Student: The target is the Veg protein from Clostridia: MENMKTIASIKRNIQDHVGDKVTLKANGGRKKVLINNGIIESAHPSIFVVRLDSEDQRTVSYSYSDVLTKTVQLDFSL

The starting antibody Fv, numbered sequentially along each chain, is: VH: EVTLKESGPALVKPTQTLTLTCTFSGFSLSTSGTAAGWIRQPPGKALEWLANIYWFDDKYYNPSLKNRLTISKDTSKNQVVLTMTNMDPVDTATYYCARSRRAAFMVWGQGTMVTVSS VL: DIQMTQSPSSLSASVGDRVTITCLASEDIDNYLAWYQQKPGKAPKLLIYAASSLQSGVPSRFSGSGSGTDYTLTISSLQPEDFATYYCQQSDDLSLTFGGGTKVEIK

Modelled complex:
């Protein structure tokens, strides 16, 4: 979870990795921590979209605030 | 294969505005995740970053030059444009455009030399 | 702005030597560091991104290492075609900055 200090830096960093592999760690308080692999599919002004490596190839979206608050954590595995 | 080519004047007088154009080939600026930047290098000196532009028009500028720089893109022409106001002889440099990805400049144009003198 | 101090500013070495170039950041840049090679009259070429990731097509004698503020480019066995100037560049800050460069000359 490198250099996720501000919204601006998070946004720039995710834009730089569109098309790249990513590992997501999603926290739900006392609920299970889910770890998923996927690809950053697109970045938009308020949200970004990840295509998961699941059989159904689902997409999920998060806000840049979700990364700032560590509701979701990203690891770019390049 | 992605290539970039800078175009613009070779000679500019002090106080004039410089406009440089970077034309992309082999890659569309409409593609999500597109990022491009401008970097300059005075003769015999180090590289200096000027500006970056992203697919959805998010823009980042060198803060020491921010008031003099404007970056934009024209996706219909597959071009990125840099405008720099109030040129001075110290701005004499080779100007490069580059495609940015992974927080690095992965593909560079050949550069265009801009001389600022009376 | 994050300042990048590159050393040495120049060096001479023989073919086959191990060459080390260092880059010191004024604050922790968390591996957001790239290395470039530039030959006279040519545009820079990316060698290393993310501190240690080798760009496609770059010979394996080039490697990057380091963390925090201290980063290193290593050429394990210098070749005649490695005569060039090398630059580091940080991308941790929204304002990107380059090091001052290291000129490598072959004896």

Tutor: Every structure and binding outcome here is a computed prediction, not an experimental measurement.

Student: Would VH Y54L + VL D30H likely compromise the antibody's hold on the target?

Tutor: Yes, the predicted hold weakens. VH Y54 lies against target R12, Q15 and D16 and hydrogen-bonds to D16, while VL D30 only grazes target N3. The variant has no reliable modelled placement. Losing the tyrosine's broad ring may be the cost, but neither mutation is tested alone. The starting design stays as the template, the best so far.

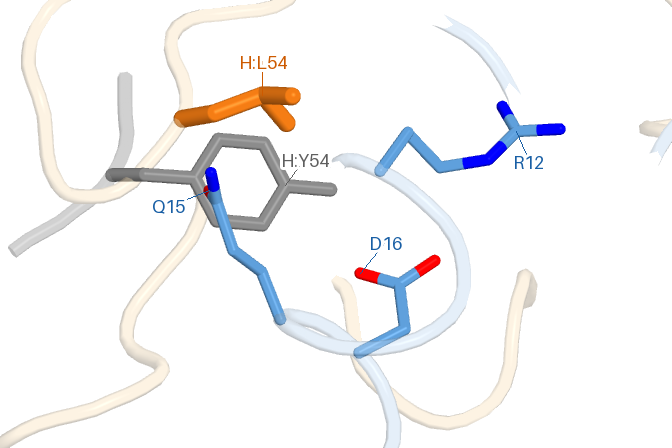
VH Y54L is shown with the old side chain in gray, the new one in orange, and target R12, Q15 and D16 in blue. Only one of the repeated predictions is pictured each time, with dashes for its possible hydrogen bonds; some don't hold up in repeat predictions, and the text doesn't count them.

Student: Is VH Y54P + VL I29V enhancing, neutral or detrimental for affinity?

Tutor: Detrimental, by prediction. VL I29 has no consistent target contact, so suspicion falls on VH Y54P, which removes the ring and restricts the CDR-H2 backbone. That remains an inference, as no clear bound structure emerges.

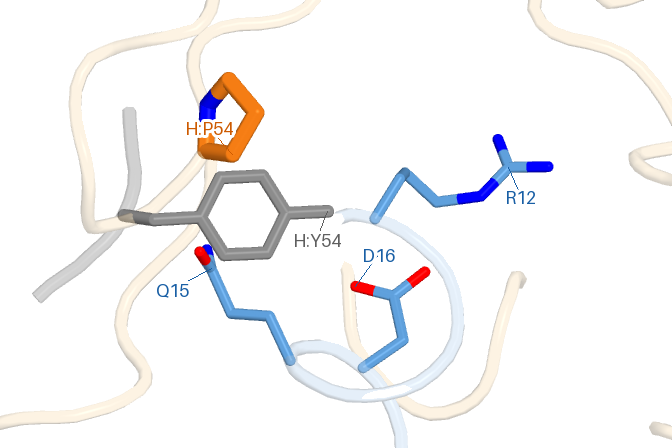
VH Y54P appears beside target R12, Q15 and D16.

Student: Tell me plainly whether VH W55I + VH R101L helps or harms binding.

Tutor: It is predicted to harm it. In the template, VH W55 rests against target H44, and VH R101 forms a salt bridge with target D20 and a hydrogen bond to the V18 backbone. Leucine's side chain can make neither, which may matter, though the variant's placement is uncertain and the lost tryptophan could contribute.

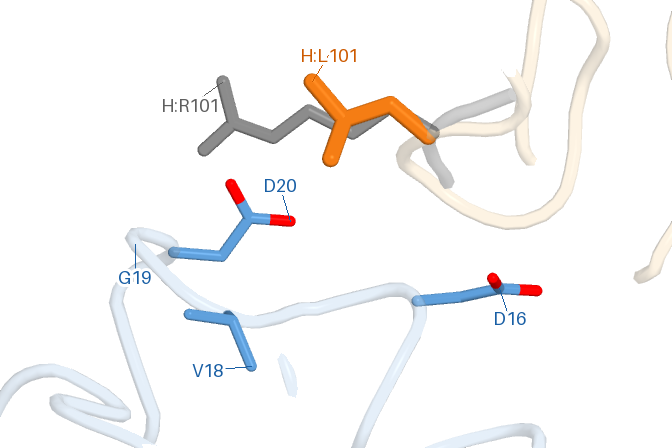
VH R101L is drawn with target D16, V18, G19 and D20.

Student: Is VH R102M likely to loosen the hold?

Tutor: Yes, a looser hold is expected. VH R102, in CDR-H3, salt-bridges to target D20, and its backbone hydrogen-bonds to that of D16. With methionine, the antibody finds no convincing position. The side chain is still long but uncharged, suggesting that the positive charge matters.

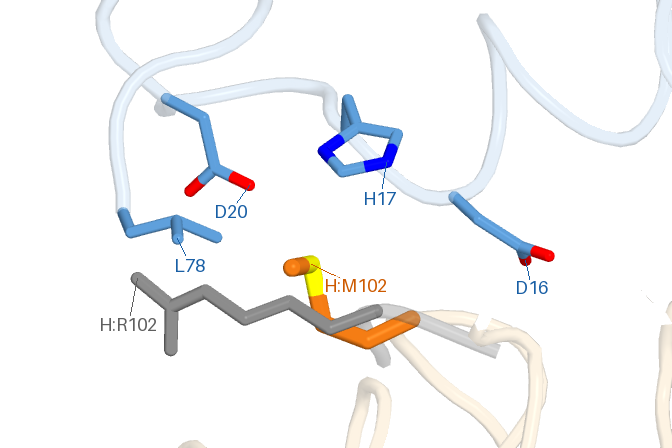
VH R102M is shown near target D16, H17, D20 and L78.

Student: How would you classify the effect of VH S32V + VL I29S on affinity?

Tutor: Detrimental in the prediction. VH S32 only brushes target V18, E41, S42 and A43, VL I29 makes no lasting contact, and the variant cannot be placed reliably. The contacts don't explain this loss.

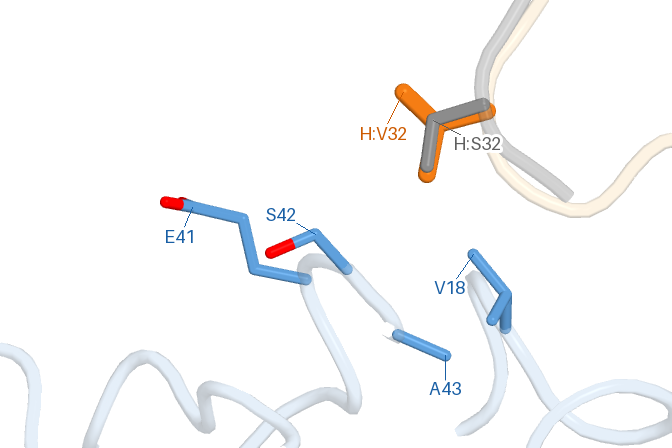
VH S32V appears with target V18, E41, S42 and A43.

Student: Does VH S32Y + VH R102K help or harm?

Tutor: Neither, really: predicted binding is about the same, and the template stays. VH Y32 merely skims target V18. VH K102 gives up arginine's close packing against target D20 but keeps the salt bridge and the backbone bond to D16. Set beside methionine, this suggests that either positive side chain can serve.

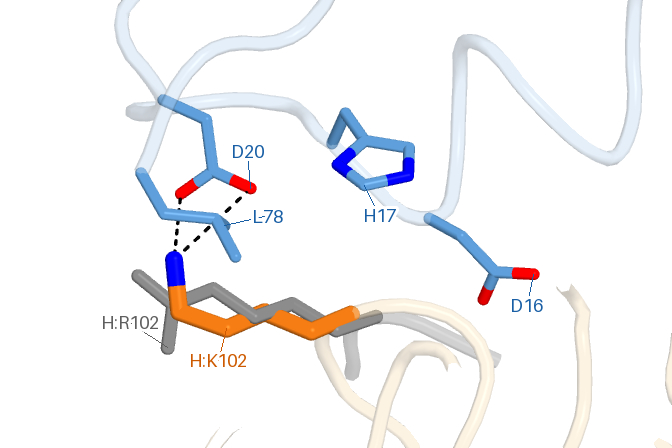
VH R102K is drawn beside target D16, H17, D20 and L78.

Student: Would VH A103H + VL Y32D compromise the hold?

Tutor: Yes, according to the prediction. VL Y32 sits against target N3 and N13 and hydrogen-bonds to N13, while VH A103 hardly reaches target D16. Aspartate may fail to replace the ring's surface, or histidine may crowd CDR-H3. No dependable complex emerges to distinguish these ideas.

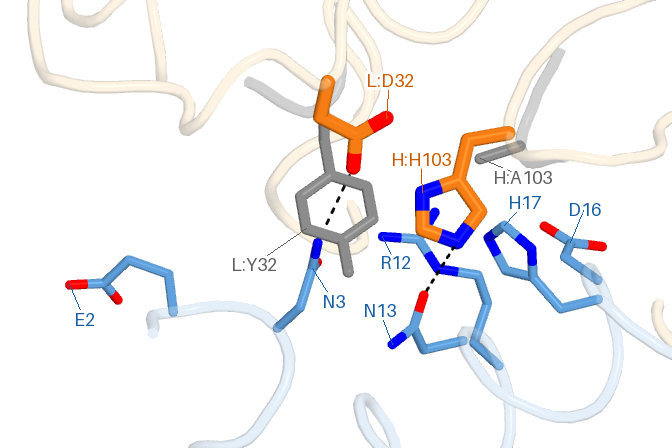
VH A103H + VL Y32D is shown with target E2, N3, R12, N13, D16 and H17.

Student: Classify VH F56L: enhancing, neutral or detrimental?

Tutor: Enhancing for predicted affinity, so this variant becomes the template. VH F56, in CDR-H2, contacts target K11, Q15, A43, H44 and P45. Leucine keeps H44 and P45, and neighbouring VH W55 gains contact with target A43. Although leucine touches less, its smaller size may let the loop settle more comfortably.

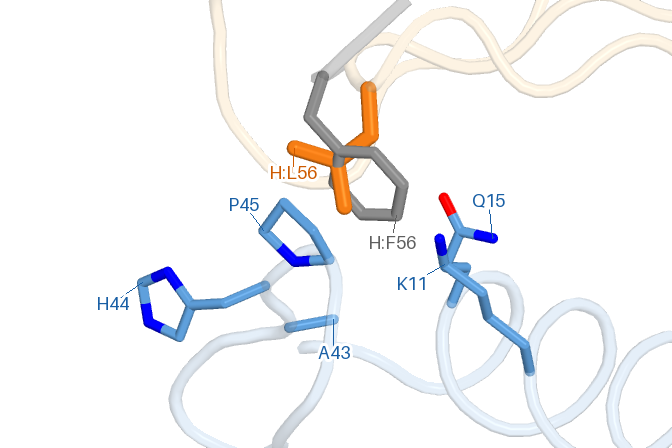
VH F56L appears among target K11, Q15, A43, H44 and P45.

Student: Plainly, does VL D92F help or harm binding?

Tutor: Neither, as modelled, so it isn't kept. VL D92 lies against target E2, hydrogen-bonds to its backbone, and uses its own backbone to bond to target R12. Phenylalanine instead leans on target N3 and M4. VL Y32 and VL L94 gain hydrogen bonds to target M1 and R12 respectively, while VH W55 loses target A43. The gains and losses may cancel.

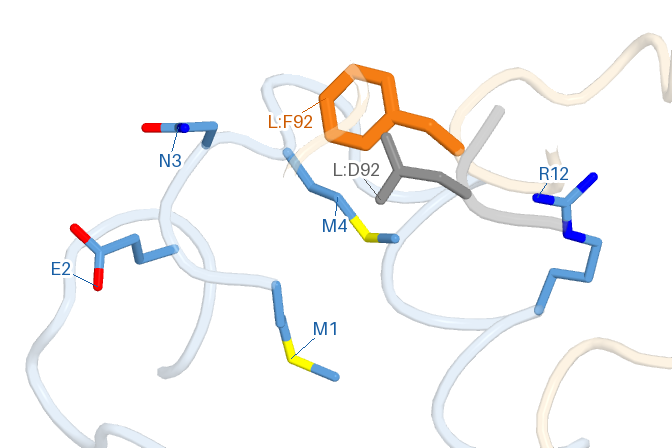
VL D92F is drawn with target M1, E2, N3, M4 and R12.

Student: Would VH Y54F + VH R101P likely weaken the hold?

Tutor: Yes, and the predicted loss is large. Phenylalanine lacks the hydroxyl that VH Y54 offers target D16. Proline replaces the arginine that bonds to the target's V18 backbone, and it may also distort CDR-H3. With no trustworthy bound arrangement and both changes made together, neither can be singled out.

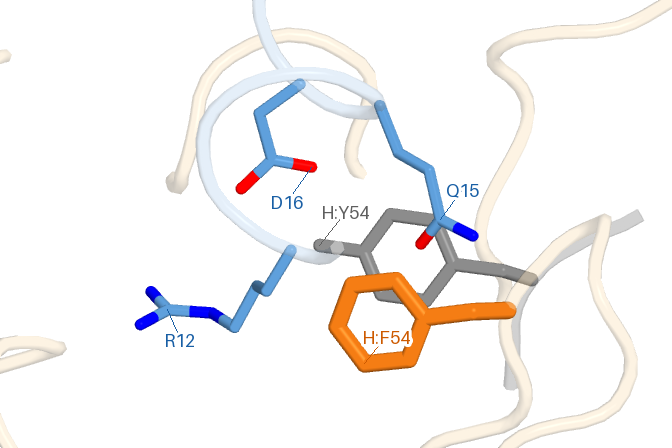
VH Y54F is shown beside target R12, Q15 and D16.

Student: Is VH S100F enhancing, neutral or detrimental?

Tutor: Neutral for computed affinity, leaving the template unchanged. Serine just grazes target D16, whereas phenylalanine presses against it, and VL D92 loses its bond to the target's E2 backbone. A nonpolar ring probably offers a carboxylate little, even when it adds contact.

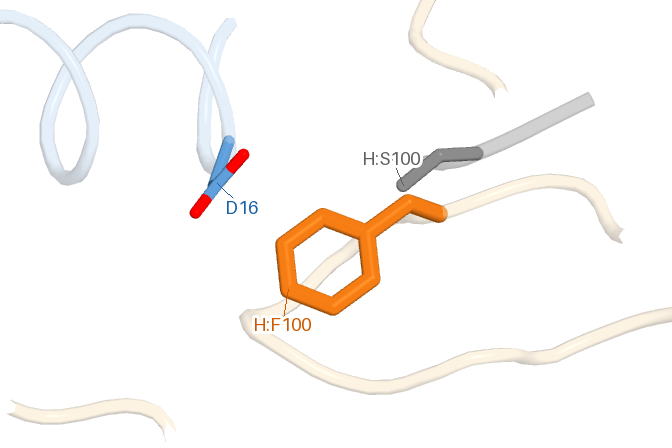
VH S100F appears next to target D16.

Student: Tell me whether VH W55Q + VH S100T helps or harms.

Tutor: It helps predicted binding greatly, and both mutations join VH F56L in the template. VH W55 rests against target Q15 and A43; glutamine stays against Q15 and adds a hydrogen bond to it through its own backbone. VH T100 turns serine's glancing contact with target D16 into a hydrogen bond.

Nearby, the VH L56 backbone now bonds to target Q15, and VH R101 bonds to the target's D16 backbone and contacts H17. VH Y54 loses its Q15 contact and D16 bond, and VH Y60 leaves target R12. The loops seem to find a better polar fit around this helix, though the credit belongs to the pair.

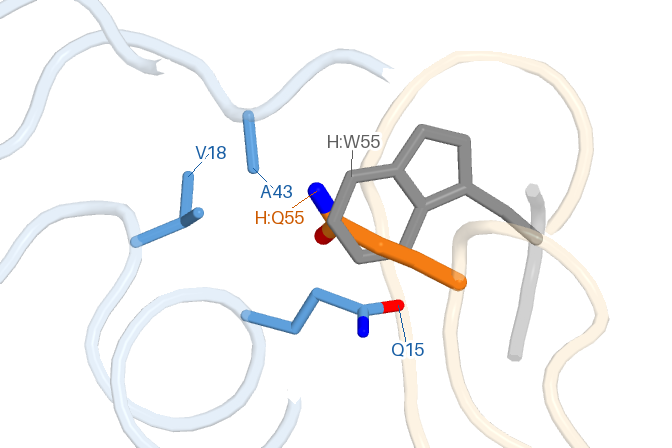
VH W55Q is drawn with target Q15, V18 and A43.

Student: Would VH A35G + VL D92F likely compromise the hold?

Tutor: Unlikely; the hold is predicted to tighten, and both enter the template. Glycine drops VH A35's faint contact with target D16. VL F92 trades aspartate's hydrogen bond to target N3 for packing against N3 and M4. VL D30 now touches and hydrogen-bonds to N3, and VL Y32 bonds to the target's M1 backbone. Meanwhile, VH Q55 loses its packing against target Q15, and VH D58 its salt bridge with target K11.

A ring suits methionine's nonpolar side chain, but VL D92F alone is neutral on the earlier template. The gain may therefore depend on the glycine or on the intervening VH mutations.

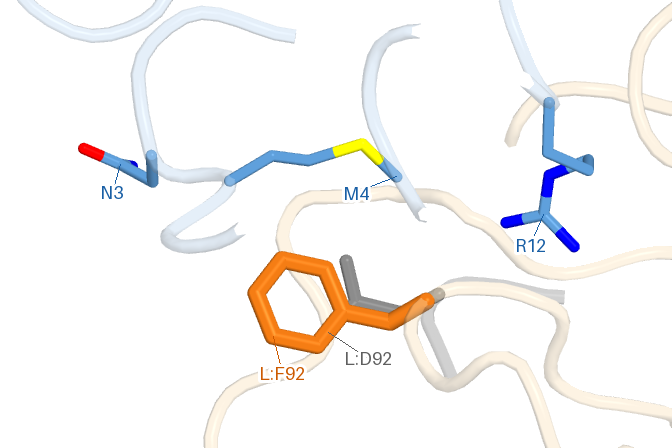
VL D92F is shown near target N3, M4 and R12.

Student: How would you classify VH Q55F + VH A104Y?

Tutor: Strongly detrimental to predicted affinity. VH F55 keeps the backbone bond to target Q15 but loses glutamine's hydrogen bond to the A43 backbone. VH Y104, like alanine, scarcely meets target D16. Elsewhere, VH Y54 gains contact with target Q15, VH A103 with target R12, and VH D58 regains its salt bridge. The lost bond or the added bulk may outweigh these, but the contacts don't fully explain so large a drop.

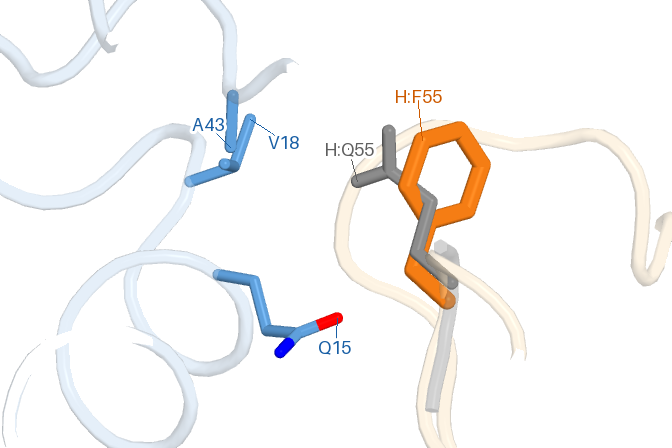
VH Q55F appears beside target Q15, V18 and A43.

Student: Does VH D58H + VL D93W help or harm binding?

Tutor: It harms predicted binding severely. VH D58 hydrogen-bonds to target Q15, and VL D93 lightly touches target R12. Replacing both acids with bulky rings could spoil the fit or the attraction to the target's positive K11 and R12, but the variant's position is too uncertain to tell.

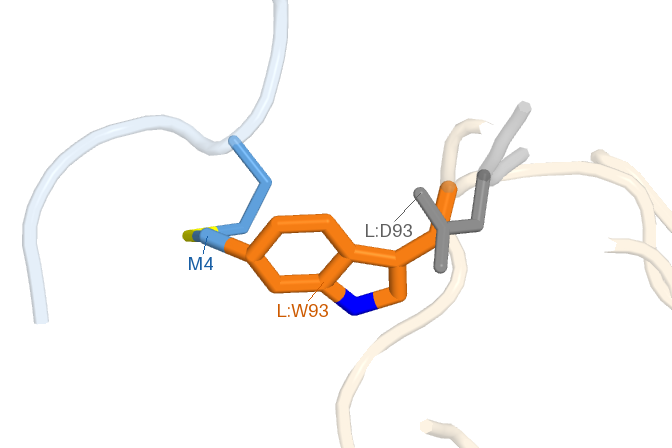
VL D93W is drawn with target M4.

Student: Which design comes out best overall?

Tutor: The one carrying VH A35G + VH W55Q + VH F56L + VH S100T + VL D92F. Its interface is confidently modelled, and it is predicted to bind far better than the start: VH: EVTLKESGPALVKPTQTLTLTCTFSGFSLSTSGTGAGWIRQPPGKALEWLANIYQLDDKYYNPSLKNRLTISKDTSKNQVVLTMTNMDPVDTATYYCARTRRAAFMVWGQGTMVTVSS VL: DIQMTQSPSSLSASVGDRVTITCLASEDIDNYLAWYQQKPGKAPKLLIYAASSLQSGVPSRFSGSGSGTDYTLTISSLQPEDFATYYCQQSFDLSLTFGGGTKVEIK

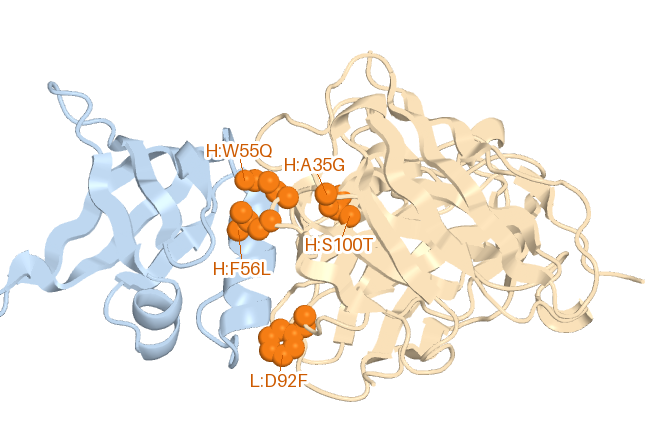
The whole final complex shows the target in pale blue and the antibody in pale orange, with side chains that differ from the start as orange spheres.

Student: So what does this target want from a binder?

Tutor: The predictions favor hydrogen-bond partners around target Q15 and D16, and positive charge facing D20. In CDR-H3, that means a small polar residue like VH T100, arginine at VH 101, and arginine or lysine at VH 102. In CDR-H2, they favor VH Y54 against target R12 and D16, polar VH Q55 and VH D58 by Q15, and leucine over phenylalanine at VH 56, beside target H44 and P45.

VL covers the target's N-terminal stretch: VL Y32 bonds to target M1 and N13, VL D30 to N3, and the VL S91 backbone to R12, while nonpolar VL L94 lies against A8, S9 and R12. VL F92 fits against target N3 and M4, though a predicted gain appears only alongside VH G35.

The predictions argue against losing the charge at VH 102. Less certainly, since the evidence comes from paired mutations, they also disfavor replacing VH Y54, VH R101 or VL Y32, and putting bulky rings at VH 55 and VH 104, or at VH 58 and VL 93.